Researcher: The target is a DUF1203 domain-containing protein from Streptoalloteichus: MSDYRVVALSPEVVEEVRRTHRAPDYGHPAWLEEKHPAGAPCRTCLRRFEADEPRLLFTYDAFRGRATPPLPGPIYVHAVECERYAPDEPLPPYFVDKPMTFQAYGDGRRLVSERQVDNNAAETIADMFARPEVSYVHARSADAGCYLFTVERPAREA

The starting design is a 64-residue minibinder: MIRILIVVSDKTGDPFQIHPDLKLVVPMSIRKSDKVRVFLYEDGKPKKRIMTLKELLELLEELR

The predicted pose of the binder on its target:
């Protein structure tokens, strides 16, 4: 059982995108892409896409629901239903060695710290949450900067 | 009129983060000759274009 929760995209958002093919909150098209290289993770199931696996590309605010200025950016989800990553699971294998930027936020959506990670994500998460003022962590691709997932403290310790 | 919404590496499949001033986060792993997928509005219509990263950077400069 991990000392943190990896929180994938909420079902509300992905169900709306699959139904409407529009970005929630923004009204932009969600682009259906069916011929595509392998790579990038689905933000619902946190698995790597295979080549030509159908996906929806849309604009999403990683701070949605957090009463803070938005930071919209592009994300992918499977175009068809997939199983949402369970929060109590360990870090998905795709991310164990993936270079990432972790951004730790506190109350009032204040950036507390930012760390580059390439093979020690779990240790870095633990270090960030050792500061009691850290409320949540955003993971972003170190290379491309796009939002990947949120990390939260274990529910019993909240 | 062109408004760029989303850019994706055709090499890696990763979407690029774009900041409000059209400042693109350019991965170090992507060369200027590599292809990108650009999702944009042109004259109010959504479109997709494939171009090199070099061509995209030139377009972004024209739009600033």
């Amino acid at each position: 059982m991990s000392d943190y929760r990896v929180v994938a995209l909420s079902p509300e958002v992905v169900e709306e995108v699959r139904r409407t093919h529009r970005a929630p909150d923004y009204g932009h098209p969600a682009w259906l892409e069916e011929k595509h290289p392998a790579g990038a993770p689905c933000r619902t199931c946190l698995r790597r896409f295979e080549a030509d696996e159908p996906r929806l590309l849309f604009t999403y605010d990683a701070f949605r629901g957090r009463a803070t200025p938005p930071l919209p950016g592009p994300i992918y989800v499977h175009a068809v239903e997939c199983e949402r990553y369970a929060p109590d699971e360990p870090l998905p294998p795709y991310f164990v060695d993936k270079p990432m930027t972790f951004q730790a936020y506190g109350d009032g959506r204040r950036l507390v710290s930012e760390r580059q990670v390439d093979n020690n994500a779990a240790e870095t998460i633990a270090d960030m949450f050792a500061r009691p003022e850290v409320s949540y962590v955003h993971a972003r691709s170190a290379d491309a900067g796009c939002y990947l997932f949120t990390v939260e403290r274990p529910a019993r310790e909240a | 009129m062109i408004r760029i919404l989303i850019v994706v590496s055709d090499k890696t499949g990763d979407p690029f983060q774009i900041h409000p001033d059209l400042k693109l986060v350019v991965p170090m792993s992507i060369r200027k000759s590599d292809k990108v997928r650009v999702f944009l509005y042109e004259d109010g219509k959504p479109k997709k274009r494939i171009m090199t990263l070099k061509e995209l950077l030139e377009l972004l400069e024209e739009l600033r």

Where does it sit?

Modeller: Its strands cover a patch around target H28, W31 and L57, with binder R37 and K48 forming salt bridges to target E33. A long binder loop runs past target P74 and Y76 and along the target's D143 to C146 loop. The structures and changes in binding described here are all predictions, not measurements.

Researcher: Take the binder swap G13→Y as the first step. Would you anticipate weaker binding than with the starting design?

Modeller: No, comparable binding is anticipated. The loop glycine only grazes the target. Tyrosine rests against target H36 and P37, and its backbone hydrogen-bonds to target Y76. Other contacts go, including binder L5 against target W31, which may offset the gain. The start remains the working design.

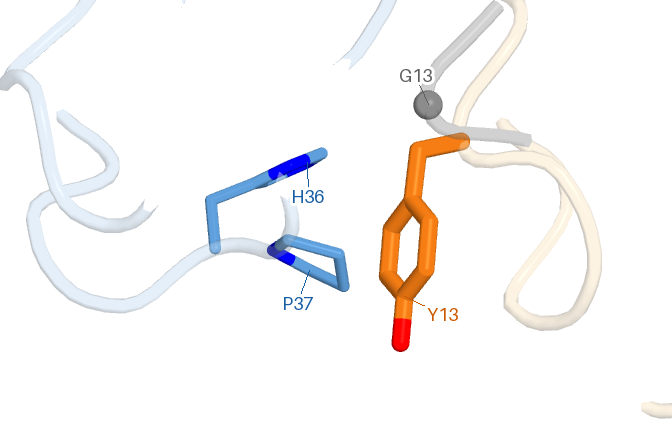
G13→Y beside target H36 and P37, with the old side chain gray, the new one orange and target residues blue. Throughout, dashed lines are the polar contacts of just the one model drawn; the text goes by what most predictions agree on, which may be fewer bonds.

Researcher: Is binding enhanced by F39→V?

Modeller: No, it is predicted to diminish. Phenylalanine on the binder's second strand lies against target W31, E33 and L57. The valine variant has no reliable placement, so its contacts are unknown, but a short, branched side chain probably cannot span that surface. F39 stays.

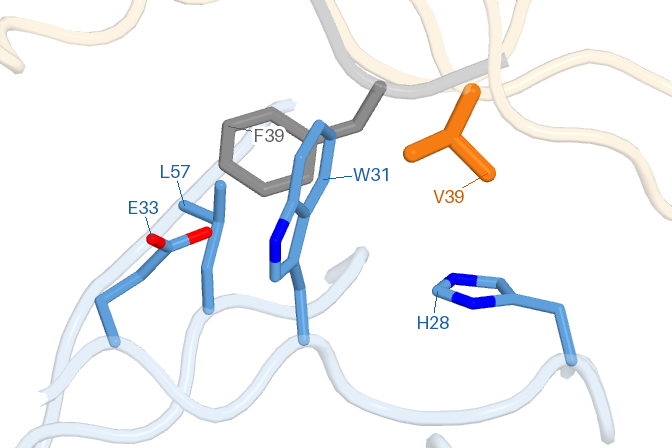
F39→V with target H28, W31, E33 and L57.

Researcher: Which way does D14→F shift affinity?

Modeller: Neither way; predicted affinity is about unchanged. The loop aspartate skims target A40 and A144, whereas phenylalanine settles on target G39 and A40. Meanwhile binder R37 loses its hold on target K35 and H36, so this looks like an even trade. The swap is not kept.

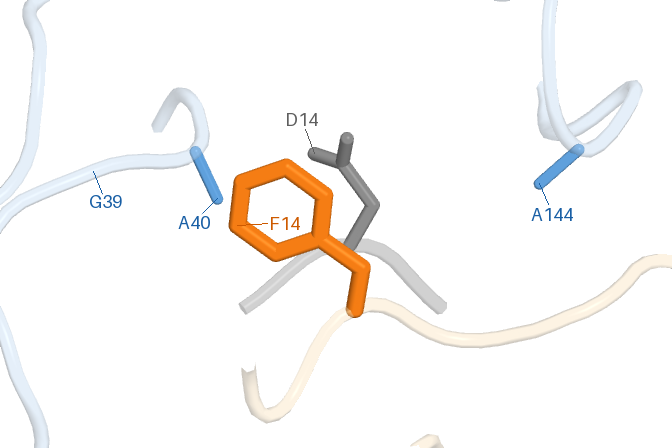
D14→F with target G39, A40 and A144.

Researcher: Would you expect I6→W to bind less well than the working design?

Modeller: Yes, weaker binding is expected. Isoleucine on the first strand sits among hydrophobic target residues W31, L57, F58 and P74. Tryptophan exchanges target W31 for H28 and hydrogen-bonds to target T59, while binder P46 leaves target P29. The larger ring may disturb the surrounding fit, and I6 stays.

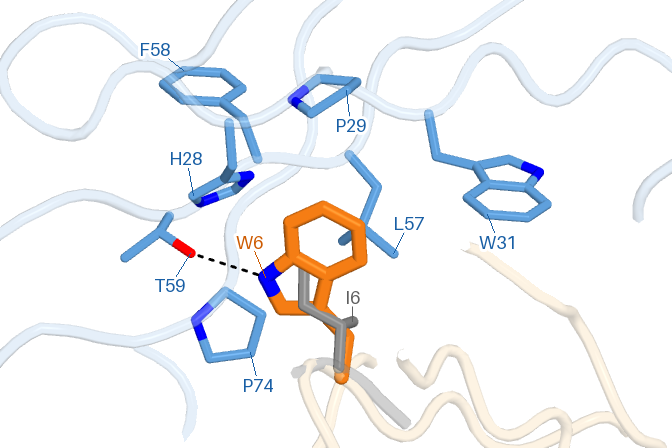
I6→W among target H28, W31, L57, F58, T59 and P74.

Researcher: Does P27→N enhance binding?

Modeller: No, predicted binding is essentially unaltered. The loop proline leans on target D143 and A144. Asparagine hydrogen-bonds to that aspartate through both backbone and side chain, but binder R37 loses contact with target K35 and H36. New hydrogen bonds often bring little, since they replace bonds to water. Proline is retained.

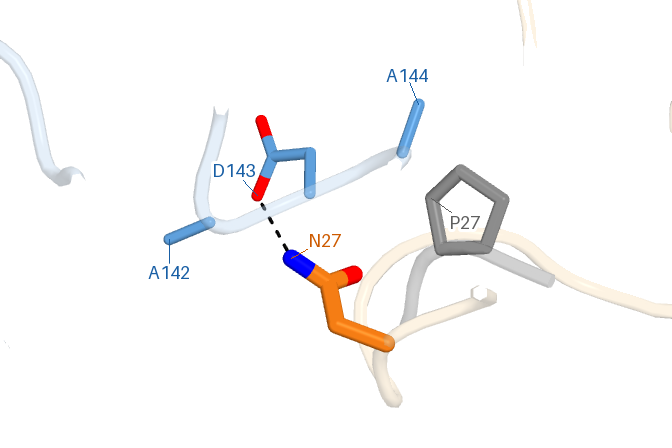
P27→N with target A142, D143 and A144.

Researcher: Predict the direction in which H19→Y shifts affinity.

Modeller: Upward; affinity is predicted to rise. Histidine in the binder loop hardly reaches target L71, while tyrosine lies against it. A larger, less polar ring plausibly covers the leucine better, though contacts also shift around target Y76 and K35. H19→Y enters the working design.

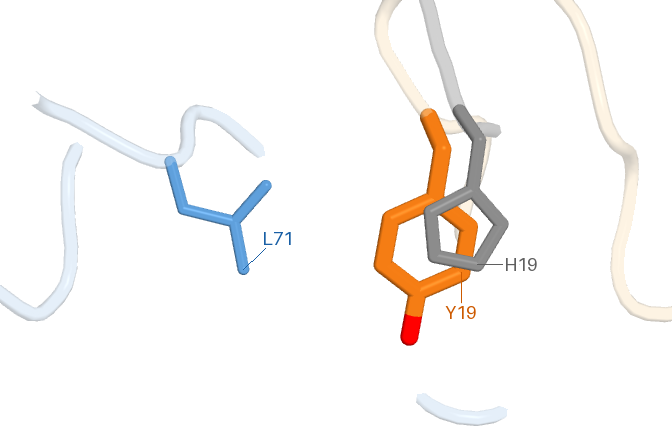
H19→Y beside target L71.

Researcher: With that in place, would you anticipate weaker binding from Y41→F?

Modeller: No, I would anticipate better binding. In the working design, this second-strand tyrosine touches target H28; phenylalanine meets target P29 instead, and binder R37 regains its hydrogen bond to the target K35 backbone. The hydroxyl has no hydrogen-bond partner on the target, so removing it may make the ring easier to bury. Y41→F is carried forward too.

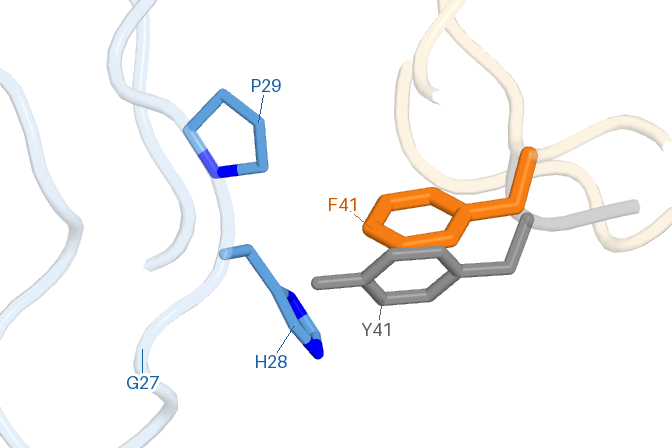
Y41→F with target G27, H28 and P29.

Researcher: Is binding improved by D14→E?

Modeller: No, it is computed to stay much the same. Aspartate sits near target D143, another negative charge. The longer glutamate forms a salt bridge with target K98, hydrogen-bonds to target S141 and touches target A144. That looks favorable, but the cost of ordering a flexible side chain, and binder R37 parting from target H36, may cancel it. D14 remains.

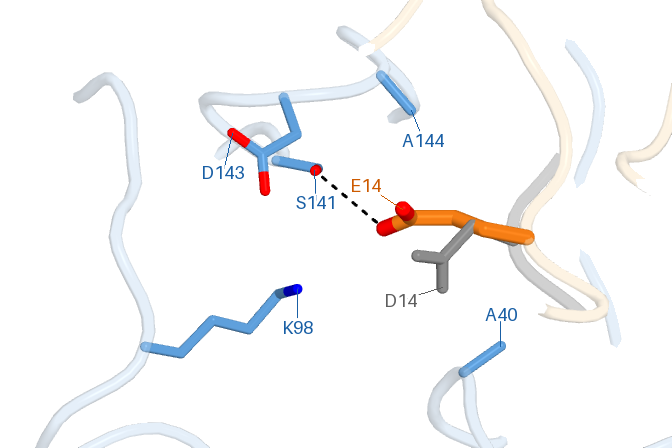
D14→E with target K98, S141, D143 and A144.

Researcher: Where does F39→L move affinity?

Modeller: Downward, with a large predicted drop. Leucine keeps contact with target W31 and picks up H28, but gives up target E33 and L57. Binder L5 and I6 also lose some packing. Hydrophobicity alone seems insufficient here; the broad, flat ring probably matters. The swap is dropped.

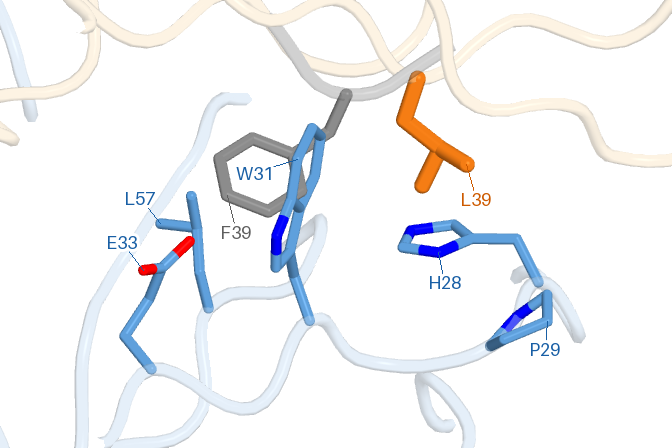
F39→L with target H28, W31, E33 and L57.

Researcher: Would V26→L be expected to bind less well?

Modeller: Yes, weaker binding is expected. Either side chain at this loop position only brushes target D143. Binder M28 and S29 recover hydrogen bonds to that aspartate, while binder P27 slips off target A144. These contacts do not clearly explain the decline. Valine stays.

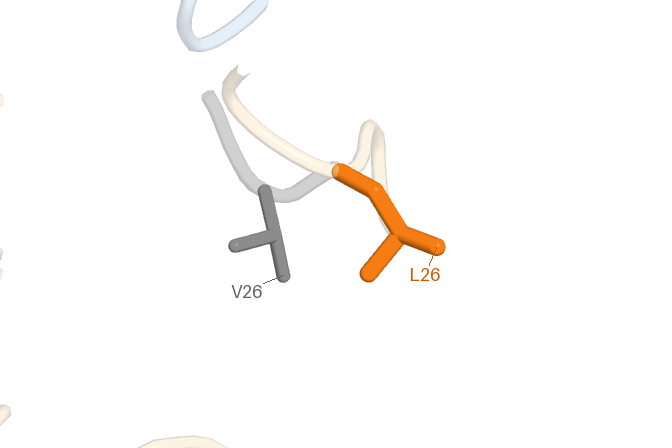
V26→L, with no target residue close enough to draw.

Researcher: Does L5→N strengthen binding?

Modeller: No, modelled binding is diminished. Leucine on the first strand rests on the rings of target H28 and W31. Asparagine hydrogen-bonds to both and to target T59, but those bonds apparently do not repay the loss of nonpolar packing and the cost of stripping water from an amide. L5 is kept.

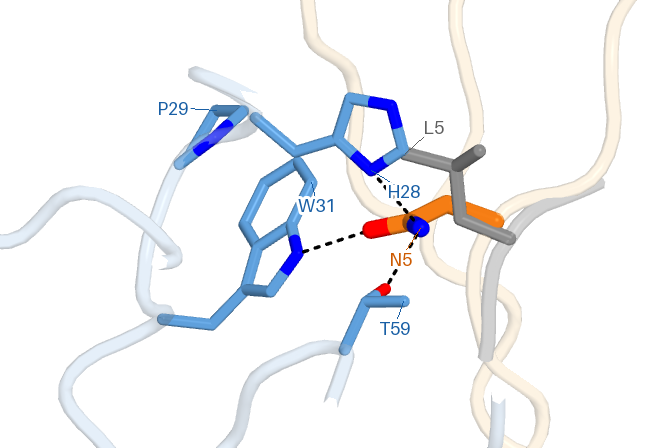
L5→N with target H28, P29, W31 and T59.

Researcher: In which direction does V26→T shift affinity?

Modeller: Downward; affinity is predicted to fall. Threonine, like valine, scarcely meets target D143, and binder M28 and S29 again recover their hydrogen bonds to it, so the contacts offer no explanation. Since both a larger and a more polar replacement fare worse, valine may help shape the binder's own loop. It stays.

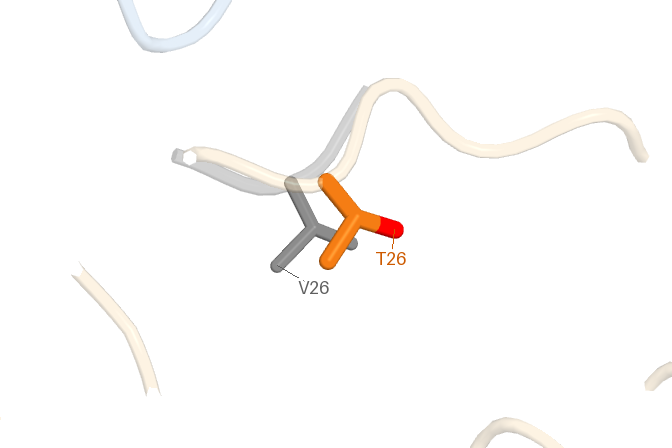
V26→T, with no target residue within drawing distance.

Researcher: Would you anticipate weaker binding with D10→E?

Modeller: No, comparable binding is anticipated. Both acids sit in the loop at the fringe of target P37, and no other contact changes. The extra length seems to reach nothing useful, so the working design keeps D10.

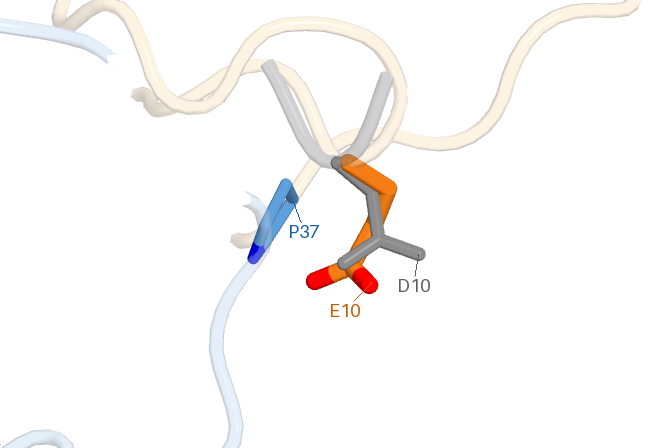
D10→E beside target P37.

Researcher: Is binding enhanced by F39→D?

Modeller: No, it is predicted to be greatly diminished. Of the ring's target partners W31, E33 and L57, aspartate retains only W31, and the binder shifts on the target. Lost ring surface is again a likely cause, perhaps compounded by a negative charge near target E33. The swap is discarded.

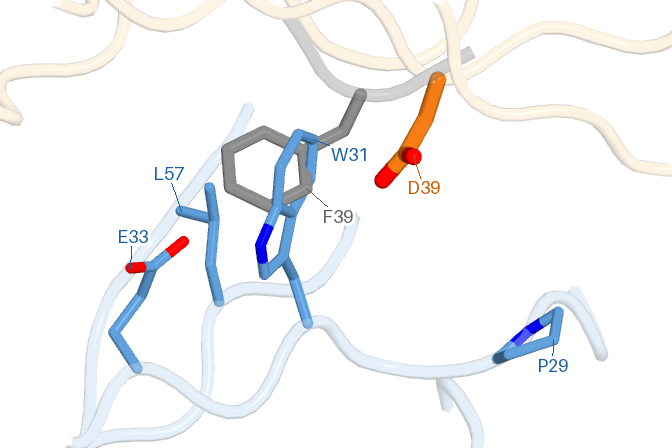
F39→D with target P29, W31, E33 and L57.

Researcher: Predict how P27→R shifts affinity.

Modeller: Downward; computed affinity drops steeply. Arginine trades proline's contact with target A144 for A142. It lies along target D143 and makes a backbone hydrogen bond there, but no salt bridge. Farther away, binder F39 and K48 both lose target E33. Since asparagine is tolerated here, arginine's bulk or charge is a likelier cause than the removal of proline. P27 stays.

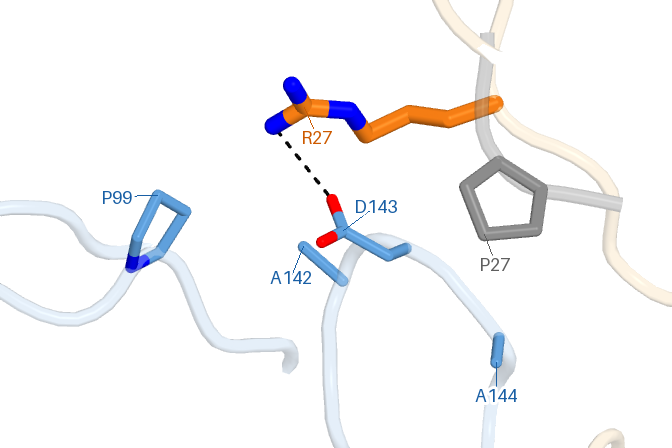
P27→R with target P99, A142, D143 and A144.

Researcher: Would you expect G13→S to bind less well than the working design?

Modeller: No, I would expect better binding. Where glycine makes only glancing contact, serine nestles against target G39 and A40. Its hydroxyl hydrogen-bonds to the target A40 backbone, and its own backbone to target H36. Binder D10 and T12 also gain hydrogen bonds to that histidine, although binder L5, V8 and R37 lose contacts. A small polar side chain seems to seat this loop in a way bulky tyrosine does not. G13→S joins the working design.

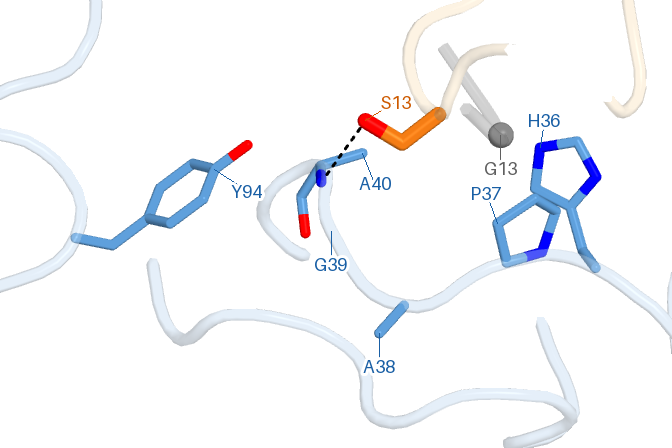
G13→S with target H36, P37, G39 and A40.

Researcher: Does P15→I enhance binding?

Modeller: No, predicted binding is sharply diminished. The loop proline fits among target L57, P74, Y76 and C146. With isoleucine, no trustworthy bound arrangement emerges, so there are no new contacts to compare. Proline probably both fills this hydrophobic spot and holds the loop's shape. It is retained.

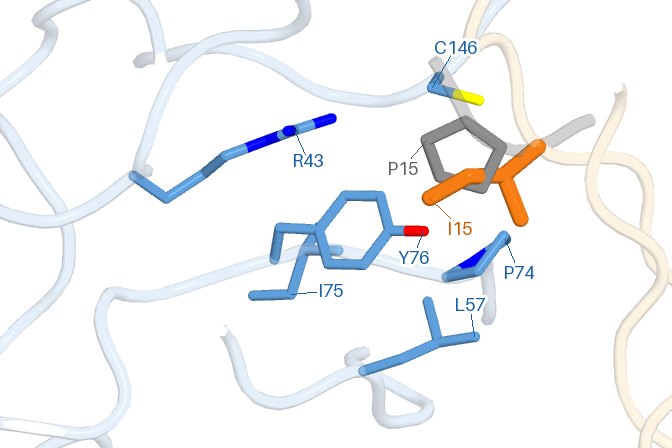
P15→I with target L57, P74, Y76 and C146.

Researcher: Which design comes out best overall?

Modeller: The one carrying G13→S + H19→Y + Y41→F, which is predicted to bind far better than the start, with a confidently modelled interface. Its sequence is: MIRILIVVSDKTSDPFQIYPDLKLVVPMSIRKSDKVRVFLFEDGKPKKRIMTLKELLELLEELR

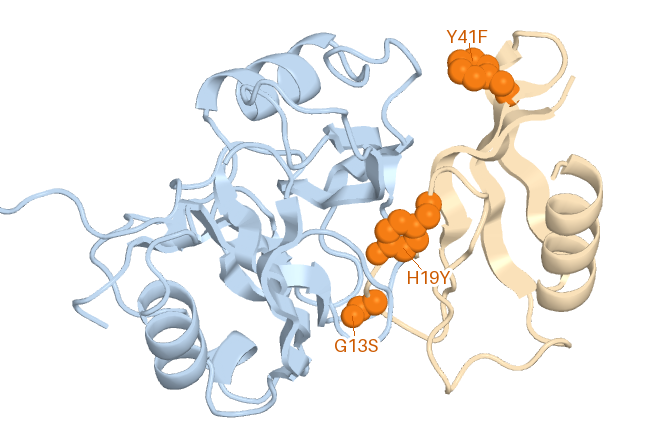
The whole final complex, with the target pale blue, the binder pale orange and the side chains changed by G13→S + H19→Y + Y41→F as orange spheres.

Researcher: What does this target want from a binder?

Modeller: The predictions favor a closely fitted hydrophobic center. That means phenylalanine at binder position 39 against target W31, leucine at 5 against target H28, and isoleucine at 6 and proline at 15 around target L57 and P74. Around that center, they favor tyrosine at binder position 19 on target L71, phenylalanine at 41 near target H28 and P29, and a small hydrogen-bonding serine at 13 against the target's H36 to A40 stretch. Binder Q17 hydrogen-bonds to target P72, R140 and A144, and binder R37 pairs with target E33, though no swap tests either.

They disfavor smaller or charged replacements for binder F39, tryptophan at 6, asparagine at 5, isoleucine at 15 and arginine at 27. They also favor keeping binder V26, despite its minimal contact with the target. Binder positions 10 and 14 tolerate the swaps tried without benefiting. Added hydrogen bonds alone are a poor guide to predicted affinity here, especially when they come at the expense of hydrophobic packing.